# Fitting a helical minibinder to a DUF3783 protein

A binder that covers greasy side chains bordered by charges has a chemical problem: it must push water off the nonpolar surface without stranding the charged groups. On this DUF3783 domain-containing protein from Filifactor alocis, Val78, Met79, Ile82, Phe95 and Met97 share the site with Arg75, Arg86, Arg92 and Glu117.

The target sequence is: MKKILLNGIDGIREDEIISTLKYFNLDQYASKITSSDLNQKVGYCLGIDGYVKENHNFSQDVSKIEFVFLAGLDRESVMNIINYMREHDIKRPIFSMITPTNIDWILGNLIEDVYEEHLMMTQGGESGK

The starting 79-residue minibinder is: MLEELIEDLAEAVREARRYLYENLGDSPSDFEEAEYRIEEAKEKAEIIKSEELDDRHFRQVIYLISELLDIIDEFKRRQ

Here is the predicted structure of the unmutated complex.
């Protein structure tokens, strides 16, 4: 149903993100991605029927990528979360929503792909950011 | 078509940021250019809001709109 998966969010950042989710009554749906989750399809990590544990070889280090995966939230709710963060000077992580396509991705590969796209969008006039 | 609109929004946001943060000095023309690029970005964002977005496009748009709102806030602070 509703699920929020957190990657690369620890310490003060965890406090900020969880407080944001709590403001919207969403913190109960949040959980941290484990290293084993990175080797599974998104659908398995979400507990969706028909997804079984698989054996994949994701080995890249994504521990520093602040990534928040959202399932079962409407877009207005996602926009409200982002606006709250902006108004409170909370740095926004990279957000991604479930789709019929990305549900079948290996979670680690999805995080990498989204991060690379984010870098491409943000570096169109400044080297290194 | 939609990808083109998102690319146009991204460029407008980058240009607004450039004129506001990197070029803005004592020159009124840089401030006017930042304002123009902000309005351009707002127009593109409104067009995109009327589109049906998949997750990849929604992710891109949500980021760009967040950046645009930060730029608008800074522009207002500097007036």
């Amino acid at each position: 149903m509703k699920k929020i998966l957190l990657n690369g969010i620890d310490g003060i950042r965890e406090d900020e993100i969880i407080s944001t989710l709590k403001y919207f009554n969403l913190d109960q749906y949040a959980s941290k991605i484990t290293s084993s989750d990175l080797n599974q399809k998104v659908g398995y990590c979400l507990g969706i029927d028909g997804y079984v544990k698989e054996n994949h070889n994701f080995s890249q280090d994504v521990s520093k990528i602040e990534f928040v995966f959202l399932a079962g939230l409407d877009r207005e709710s996602v926009m409200n979360i982002i606006n709250y963060m902006r108004e409170h000077d909370i740095k926004r992580p990279i957000f991604s929503m479930i789709t019929p396509t990305n549900i079948d991705w290996i979670l680690g590969n999805l995080i990498e792909d989204v991060y690379e796209e984010h870098l491409m969008m943000t570096q169109g006039g400044e080297s290194g950011k | 078509m939609l990808e083109e609109l998102i690319e146009d929004l991204a460029e407008a946001v980058r240009e607004a940021r450039r004129y506001l943060y990197e070029n803005l000095g004592d020159s009124p023309s840089d401030f006017e250019e930042a304002e123009y690029r902000i309005e351009e970005a707002k127009e593109k964002a409104e067009i995109i809001k009327s589109e049906e977005l998949d997750d990849r496009h929604f992710r891109q748009v949500i980021y760009l709109i967040s950046e645009l709102l930060d730029i608008i806030d800074e522009f207002k602070r500097r007036q």

All structures and outcomes here are model predictions, so experiments might show something different. The binder meets the target mainly through its third helix, and each step modifies the current lead, the best design so far.

## The middle of helix 3

Step 1 is E22Q/Y63F. The binder's Glu22 has no steady target contact, while Tyr63 lies against the target's His118 and Thr122. The result is a better predicted binder and becomes the current lead. Phe63 keeps both neighbours and adds Met121, while Gln22 makes no lasting contact. Dropping the hydroxyl may suit the methionine, though neither substitution is tested alone.

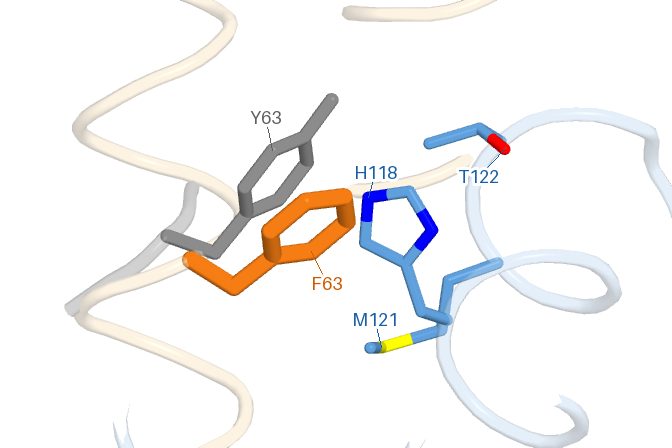
Y63F beside His118, Met121 and Thr122, with the old side chain gray, the new one orange and target residues blue. These views use one predicted model apiece and draw its polar contacts as dashes; some don't hold up in repeat predictions, and the text doesn't count them.

Step 2, F63R, replaces that ring on the target's His118, Met121 and Thr122. Predicted binding is much weaker, and the binder has no reliable placement. One possible cause is crowding of positive charge, since the binder's Arg59 sits one helical turn away.

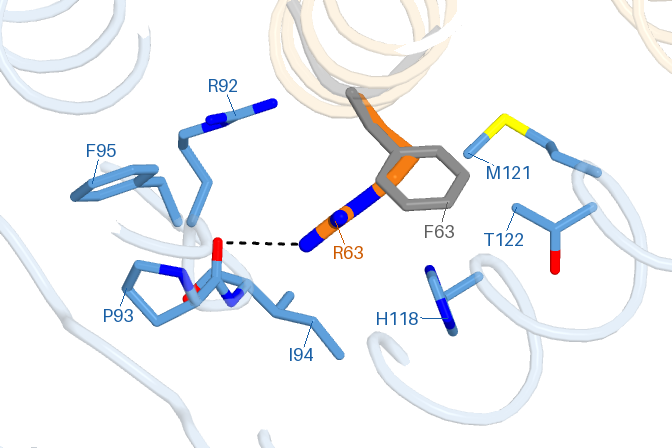
F63R with the target's Phe95, His118, Met121 and Thr122.

Step 3 is A10V/R59K. Ala10 grazes the target's Met121; Arg59 rests on Ser96 and Val114 and forms a salt bridge with Glu117. This is a far poorer predicted binder, with no dependable pose. Lysine keeps the charge but lacks arginine's reach, and valine is less comfortable in a helix than alanine, so either could contribute.

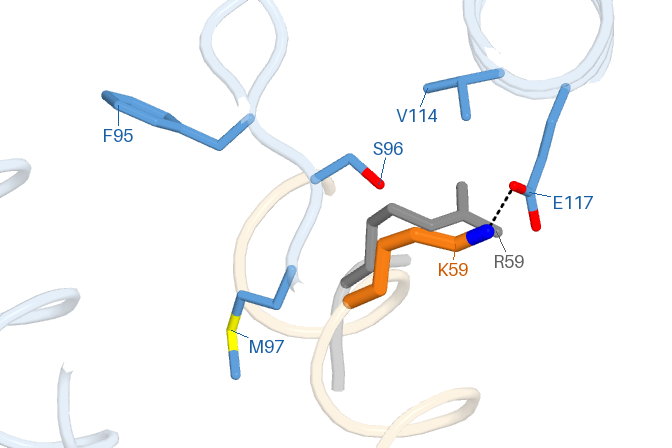
R59K with the target's Ser96, Val114 and Glu117.

## Helix 1, the loop and the start of helix 3

In step 4, R17F/L53F, the outgoing Arg17 just brushes the target's Thr122, and Leu53 makes a backbone hydrogen bond to Arg75. Predicted binding weakens sharply. The pose is uncertain, and the old contacts offer little explanation, since phenylalanine has the same backbone.

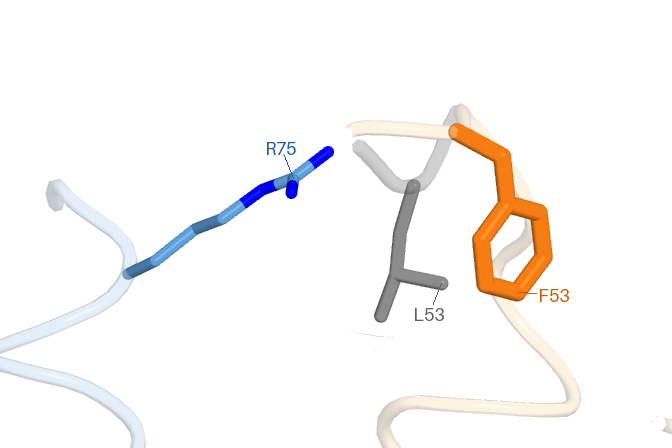
L53F, overlaid on the earlier pose, beside the target's Arg75.

Step 5, Q60R, changes a glutamine that hydrogen-bonds to the target's Glu117 and touches Met121. The variant is a poorer predicted binder. Arg60 keeps only Met121, the pose shifts, and the binder's Arg14 loses its hold on target residues 121 to 123. An opposite charge nearby does not guarantee a salt bridge, perhaps because Arg59 already serves Glu117.

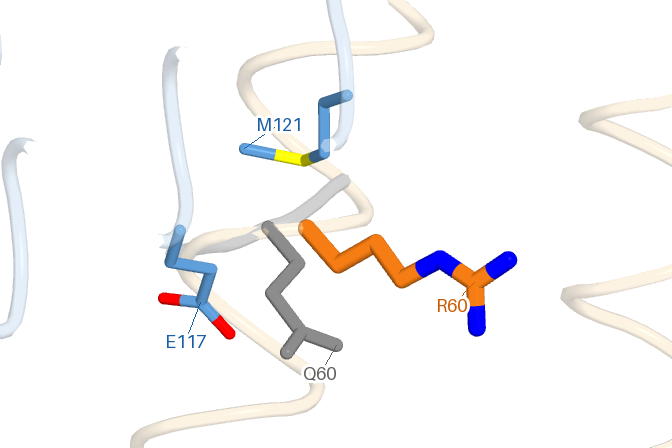
Q60R with the target's Glu117 and Met121.

Step 6, R14Y/Q60D, alters the same glutamine along with Arg14, which hydrogen-bonds to the target's Met121 backbone and lies along Thr122, Gln123 and Gly124. Predicted binding is weaker, without a trustworthy pose. Aspartate may repel Glu117, and tyrosine may not reproduce arginine's hydrogen bond.

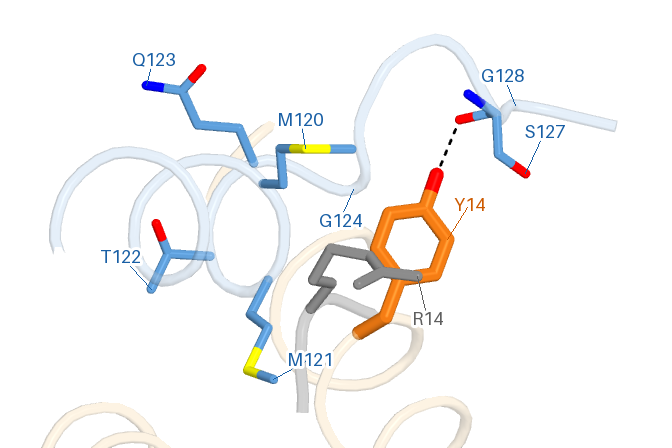
R14Y with the target's Met121, Thr122, Gln123 and Gly124.

Step 7 combines L53E/L64F/D70E. Leu53 has its backbone bond to the target's Arg75, Leu64 contacts Met121, and Asp70 pairs with Arg92. A poorer predicted binder results. With no well-defined pose, the loss cannot be assigned to any one substitution.

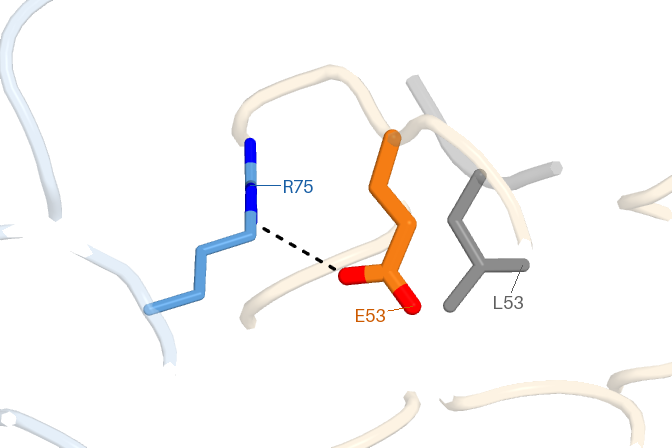
L53E beside the target's Arg75.

Step 8 is L53E/D55L/R59V. Besides Leu53, it replaces Asp55, which pairs with the target's Arg75 and touches Thr99, and Arg59, the partner of Glu117. Predicted binding is about the same, and the current lead stays. Glu53 only skims Arg75, Leu55 meets Arg75 and Met97, and Val59 meets Phe95 and Met97. The binder's Glu67 and Asp70 also gain salt bridges to Arg92 and Arg86, respectively. These gains may offset the lost pairs, so Arg59 appears replaceable.

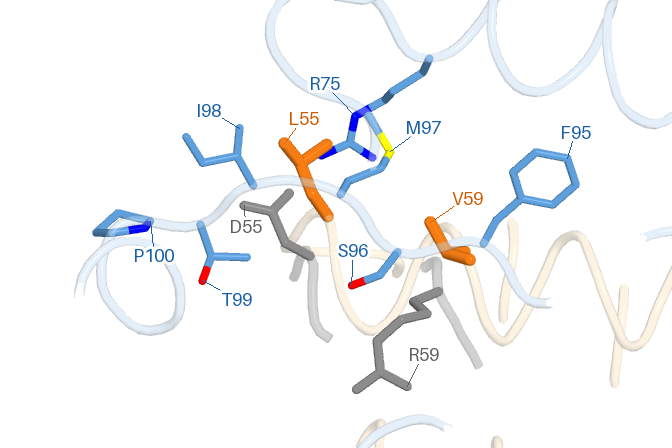
R59V and D55L with the target's Arg75, Phe95, Met97 and Thr99.

## The target's strand around Phe95

Step 9 is R59D/F63R/D73E. Arg59 pairs with the target's Glu117, Phe63 covers His118, Met121 and Thr122, and Asp73 pairs with Arg86. Predicted binding is much stronger, making this the current lead.

The pose shifts. Asp59 hydrogen-bonds to the target's Ser96 and the Met97 backbone. Arg63 takes over the Glu117 salt bridge, lies against Phe95 and Val114, and hydrogen-bonds to the Phe95 backbone. The binder's Ile62 gains Val78 and Phe95, while Glu73 has no steady partner.

F63R alone made a far poorer predicted binder, so context matters. Most plausibly, removing Arg59 frees Glu117 for Arg63 and replaces repulsion along the helix with attraction. A contribution from D73E cannot be excluded.

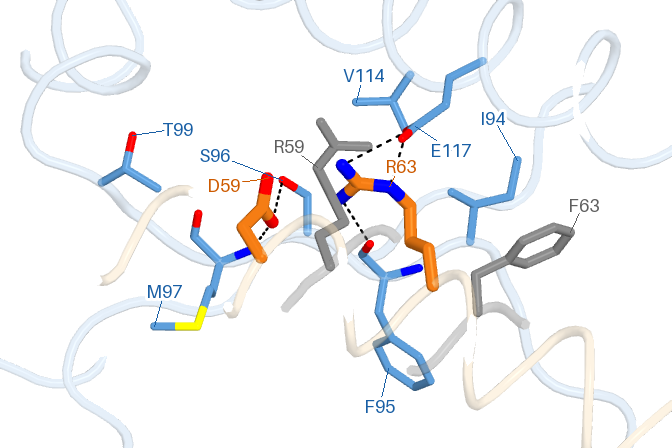
R59D and F63R with the target's Phe95, Ser96, Met97, Val114 and Glu117.

Step 10, R14Q/D55A/L69K, replaces Arg14 on the target's Met121, Asp55 at Arg75 and Thr99, and Leu69 against Arg86 and Arg92. It gives a far poorer predicted binder that cannot be placed reliably. Alanine cannot form the salt bridge, and lysine brings positive charge toward the target's arginines; both may hurt.

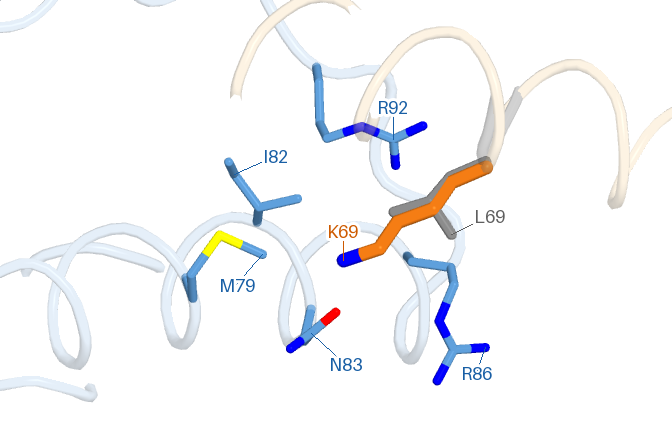
L69K, overlaid on the earlier pose, near the target's Ile82, Arg86 and Arg92.

Step 11 is S66A. Ser66 hydrogen-bonds to the target's Arg92 through both side chain and backbone. Predicted binding becomes weaker. Ala66 keeps the backbone bond, but the binder's Ile62 loses Ile82 and Leu69 loses Arg92. The hydroxyl probably helps seat this part of the helix.

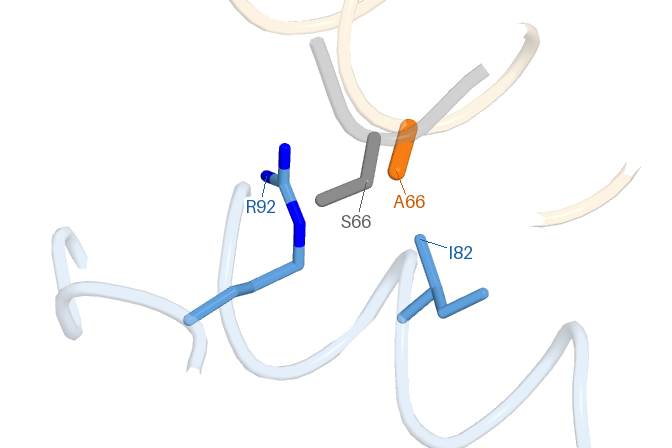
S66A with the target's Ile82 and Arg92.

Step 12 is R17N/D59E/R63E. Arg17 touches the target's Thr122, Asp59 bonds to Ser96 and Met97, and Arg63 links Phe95 to Glu117. Much weaker predicted binding follows, with an uncertain pose. Glu63 would face a like charge at Glu117, and Glu59 may be too long for aspartate's hydrogen bonds.

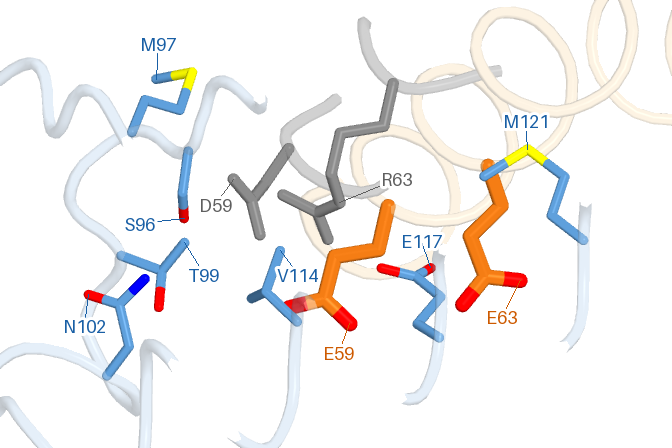
R63E and D59E, overlaid on the earlier pose, with the target's Ser96, Met97 and Glu117.

Step 13, R17K/I62S/R63V, changes the same two arginines and Ile62, which nestles among the target's Val78, Ile82 and Phe95. The design is a much poorer predicted binder and has no convincing pose. Serine would leave the greasy patch underfilled, and valine can make none of Arg63's polar side-chain bonds, though their shares of the loss are unknown.

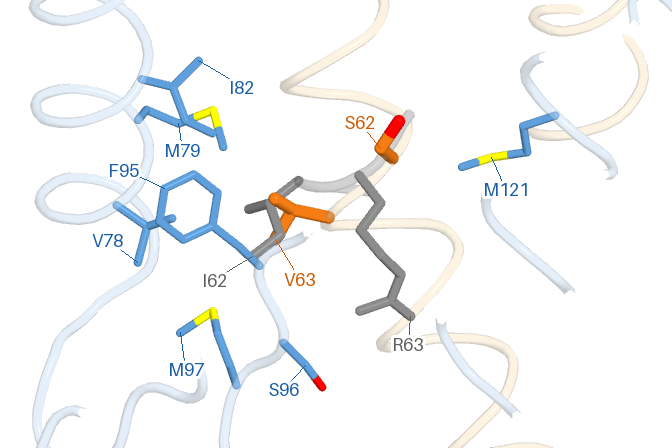
R63V and I62S with the target's Val78, Ile82, Phe95 and Met97.

## The end of helix 3 and the rim of the site

Step 14, K76E, changes a binder lysine with no regular target contact. Predicted binding is stronger, and this becomes the current lead. Glu76 forms a salt bridge with the target's Arg86, and the binder's Glu73 now engages Arg86 and Arg92, although Ser66 loses its hydrogen bonds to Arg92. Reversing the charge appears to draw the helix end toward these arginines.

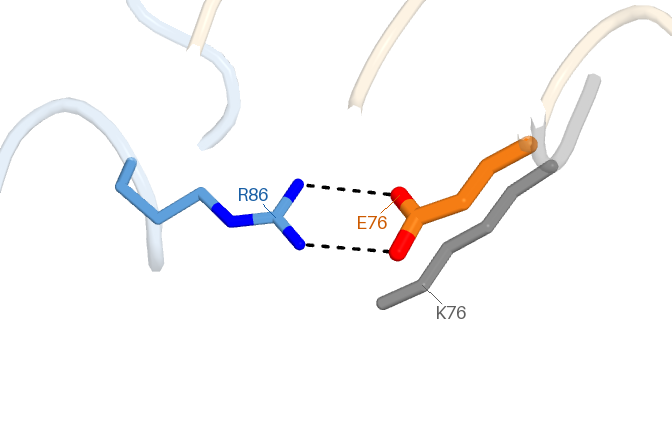
K76E beside the target's Arg86.

Step 15 is R17M/I62F/E76R. Arg17 rests on the target's Thr122, Ile62 on Val78, Ile82 and Phe95, and Glu76 pairs with Arg86. The outcome is a far poorer predicted binder. Met17 adds Met121 and Phe62 adds Met79 and Met97, but Arg76 finds no partner and the binder's Phe58 loses Val78. The charge reversal is a likely cost, and the larger ring may displace its neighbours.

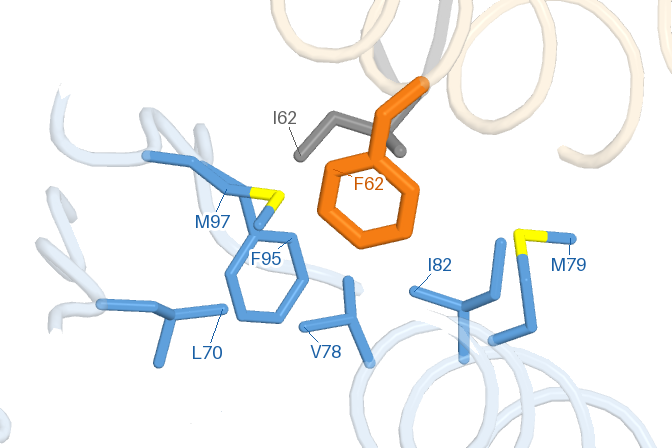
I62F with the target's Val78, Met79, Ile82, Phe95 and Met97.

Step 16 is Q22N/K44R/S66A. Gln22 grazes target residues 123 to 125, Lys44 has no steady contact, and Ser66 now only brushes Ile82, Arg92 and Phe95. Predicted binding is far weaker. Asn22 and Arg44 make no lasting contacts, Ala66 has a backbone bond to Arg92, and the binder's Ile62 loses Phe95. The direction matches step 11, but these small changes do not explain the size.

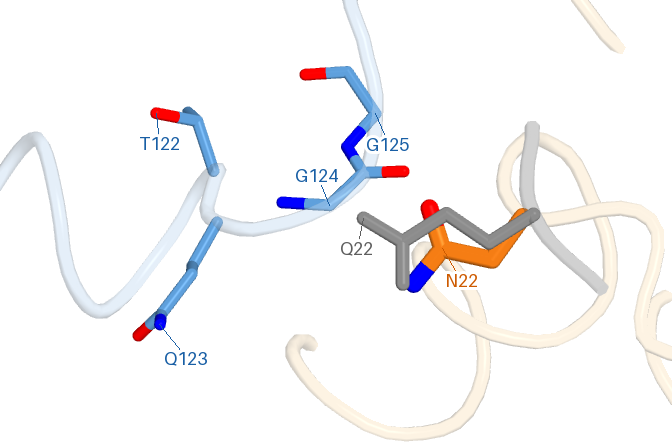
Q22N with the target's Gln123, Gly124 and Gly125.

Step 17, D70N/E73Q, neutralizes Asp70, paired with the target's Arg92, and Glu73, paired with Arg86 and Arg92. Predicted binding is essentially unchanged, so the current lead remains. Asn70 hydrogen-bonds to Arg92 and Gln73 to the target's Asp89 backbone, which may compensate for the salt bridges.

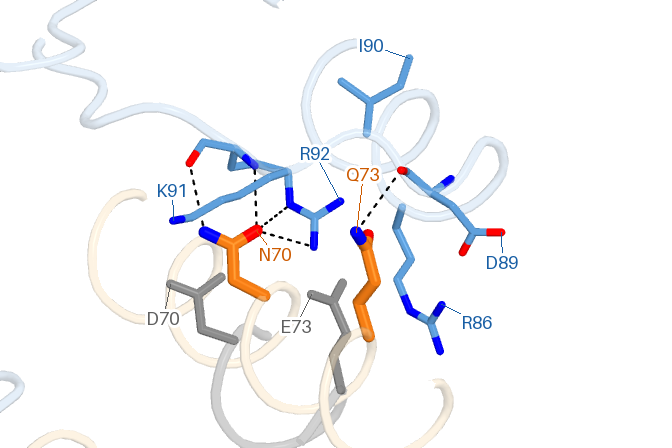
E73Q and D70N with the target's Arg86, Asp89, Lys91 and Arg92.

Step 18 is R17Y/R18N. Arg17 contacts the target's Thr122, while Arg18 has no steady partner. The variant is a comparable predicted binder and is not carried forward. Tyr17 stays on Thr122 and hydrogen-bonds to its backbone, and Asn18 remains unengaged. Position 17 evidently need not be arginine.

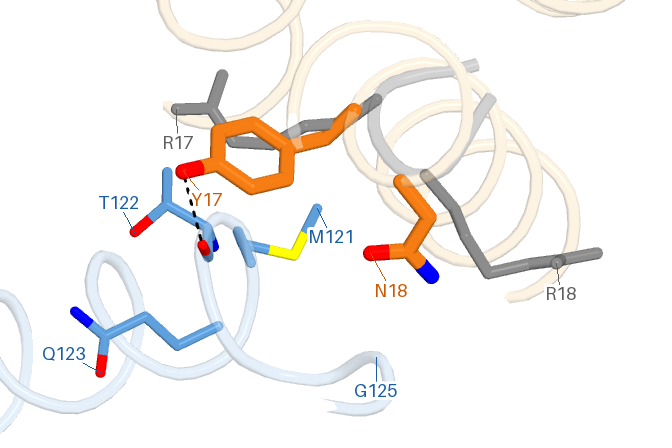
R17Y and R18N with the target's Met121, Thr122 and Gln123.

## The whole interface

The best design comes from step 14 and carries E22Q/R59D/Y63R/D73E/K76E relative to the start. It is a far better predicted binder, with a confidently modelled interface.

Its sequence is: MLEELIEDLAEAVREARRYLYQNLGDSPSDFEEAEYRIEEAKEKAEIIKSEELDDRHFDQVIRLISELLDIIEEFERRQ

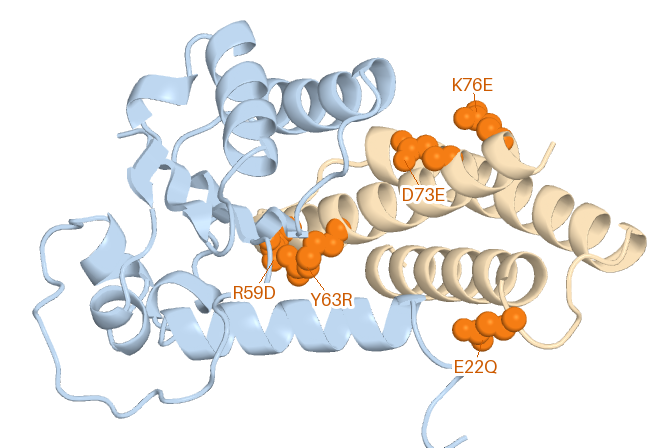
The final complex, with the target pale blue, the binder pale orange and side chains that differ from the start as orange spheres.

The predictions favor a helix with a nonpolar centre, where the binder's Phe58, Ile62 and Ile65 cover the target's Val78, Met79, Ile82, Phe95 and Met97. Beside it, they favor a short acid at 59 for Ser96 and the Met97 backbone, together with arginine at 63 for the Phe95 backbone and Glu117.

Toward the target's arginines, the favored binder offers Asp55 to Arg75 and Glu76 to Arg86, and keeps Ser66 and Leu69 near Arg92. Positions 70 and 73 accept either acids or hydrogen-bonding amides.

The predictions disfavor a second arginine at 60 or 63 alongside Arg59, positive charge at 76, and alanine at 66. Lysine at 69, an acid at 63, and serine or phenylalanine at 62 also look worth avoiding, though each appears only alongside other substitutions.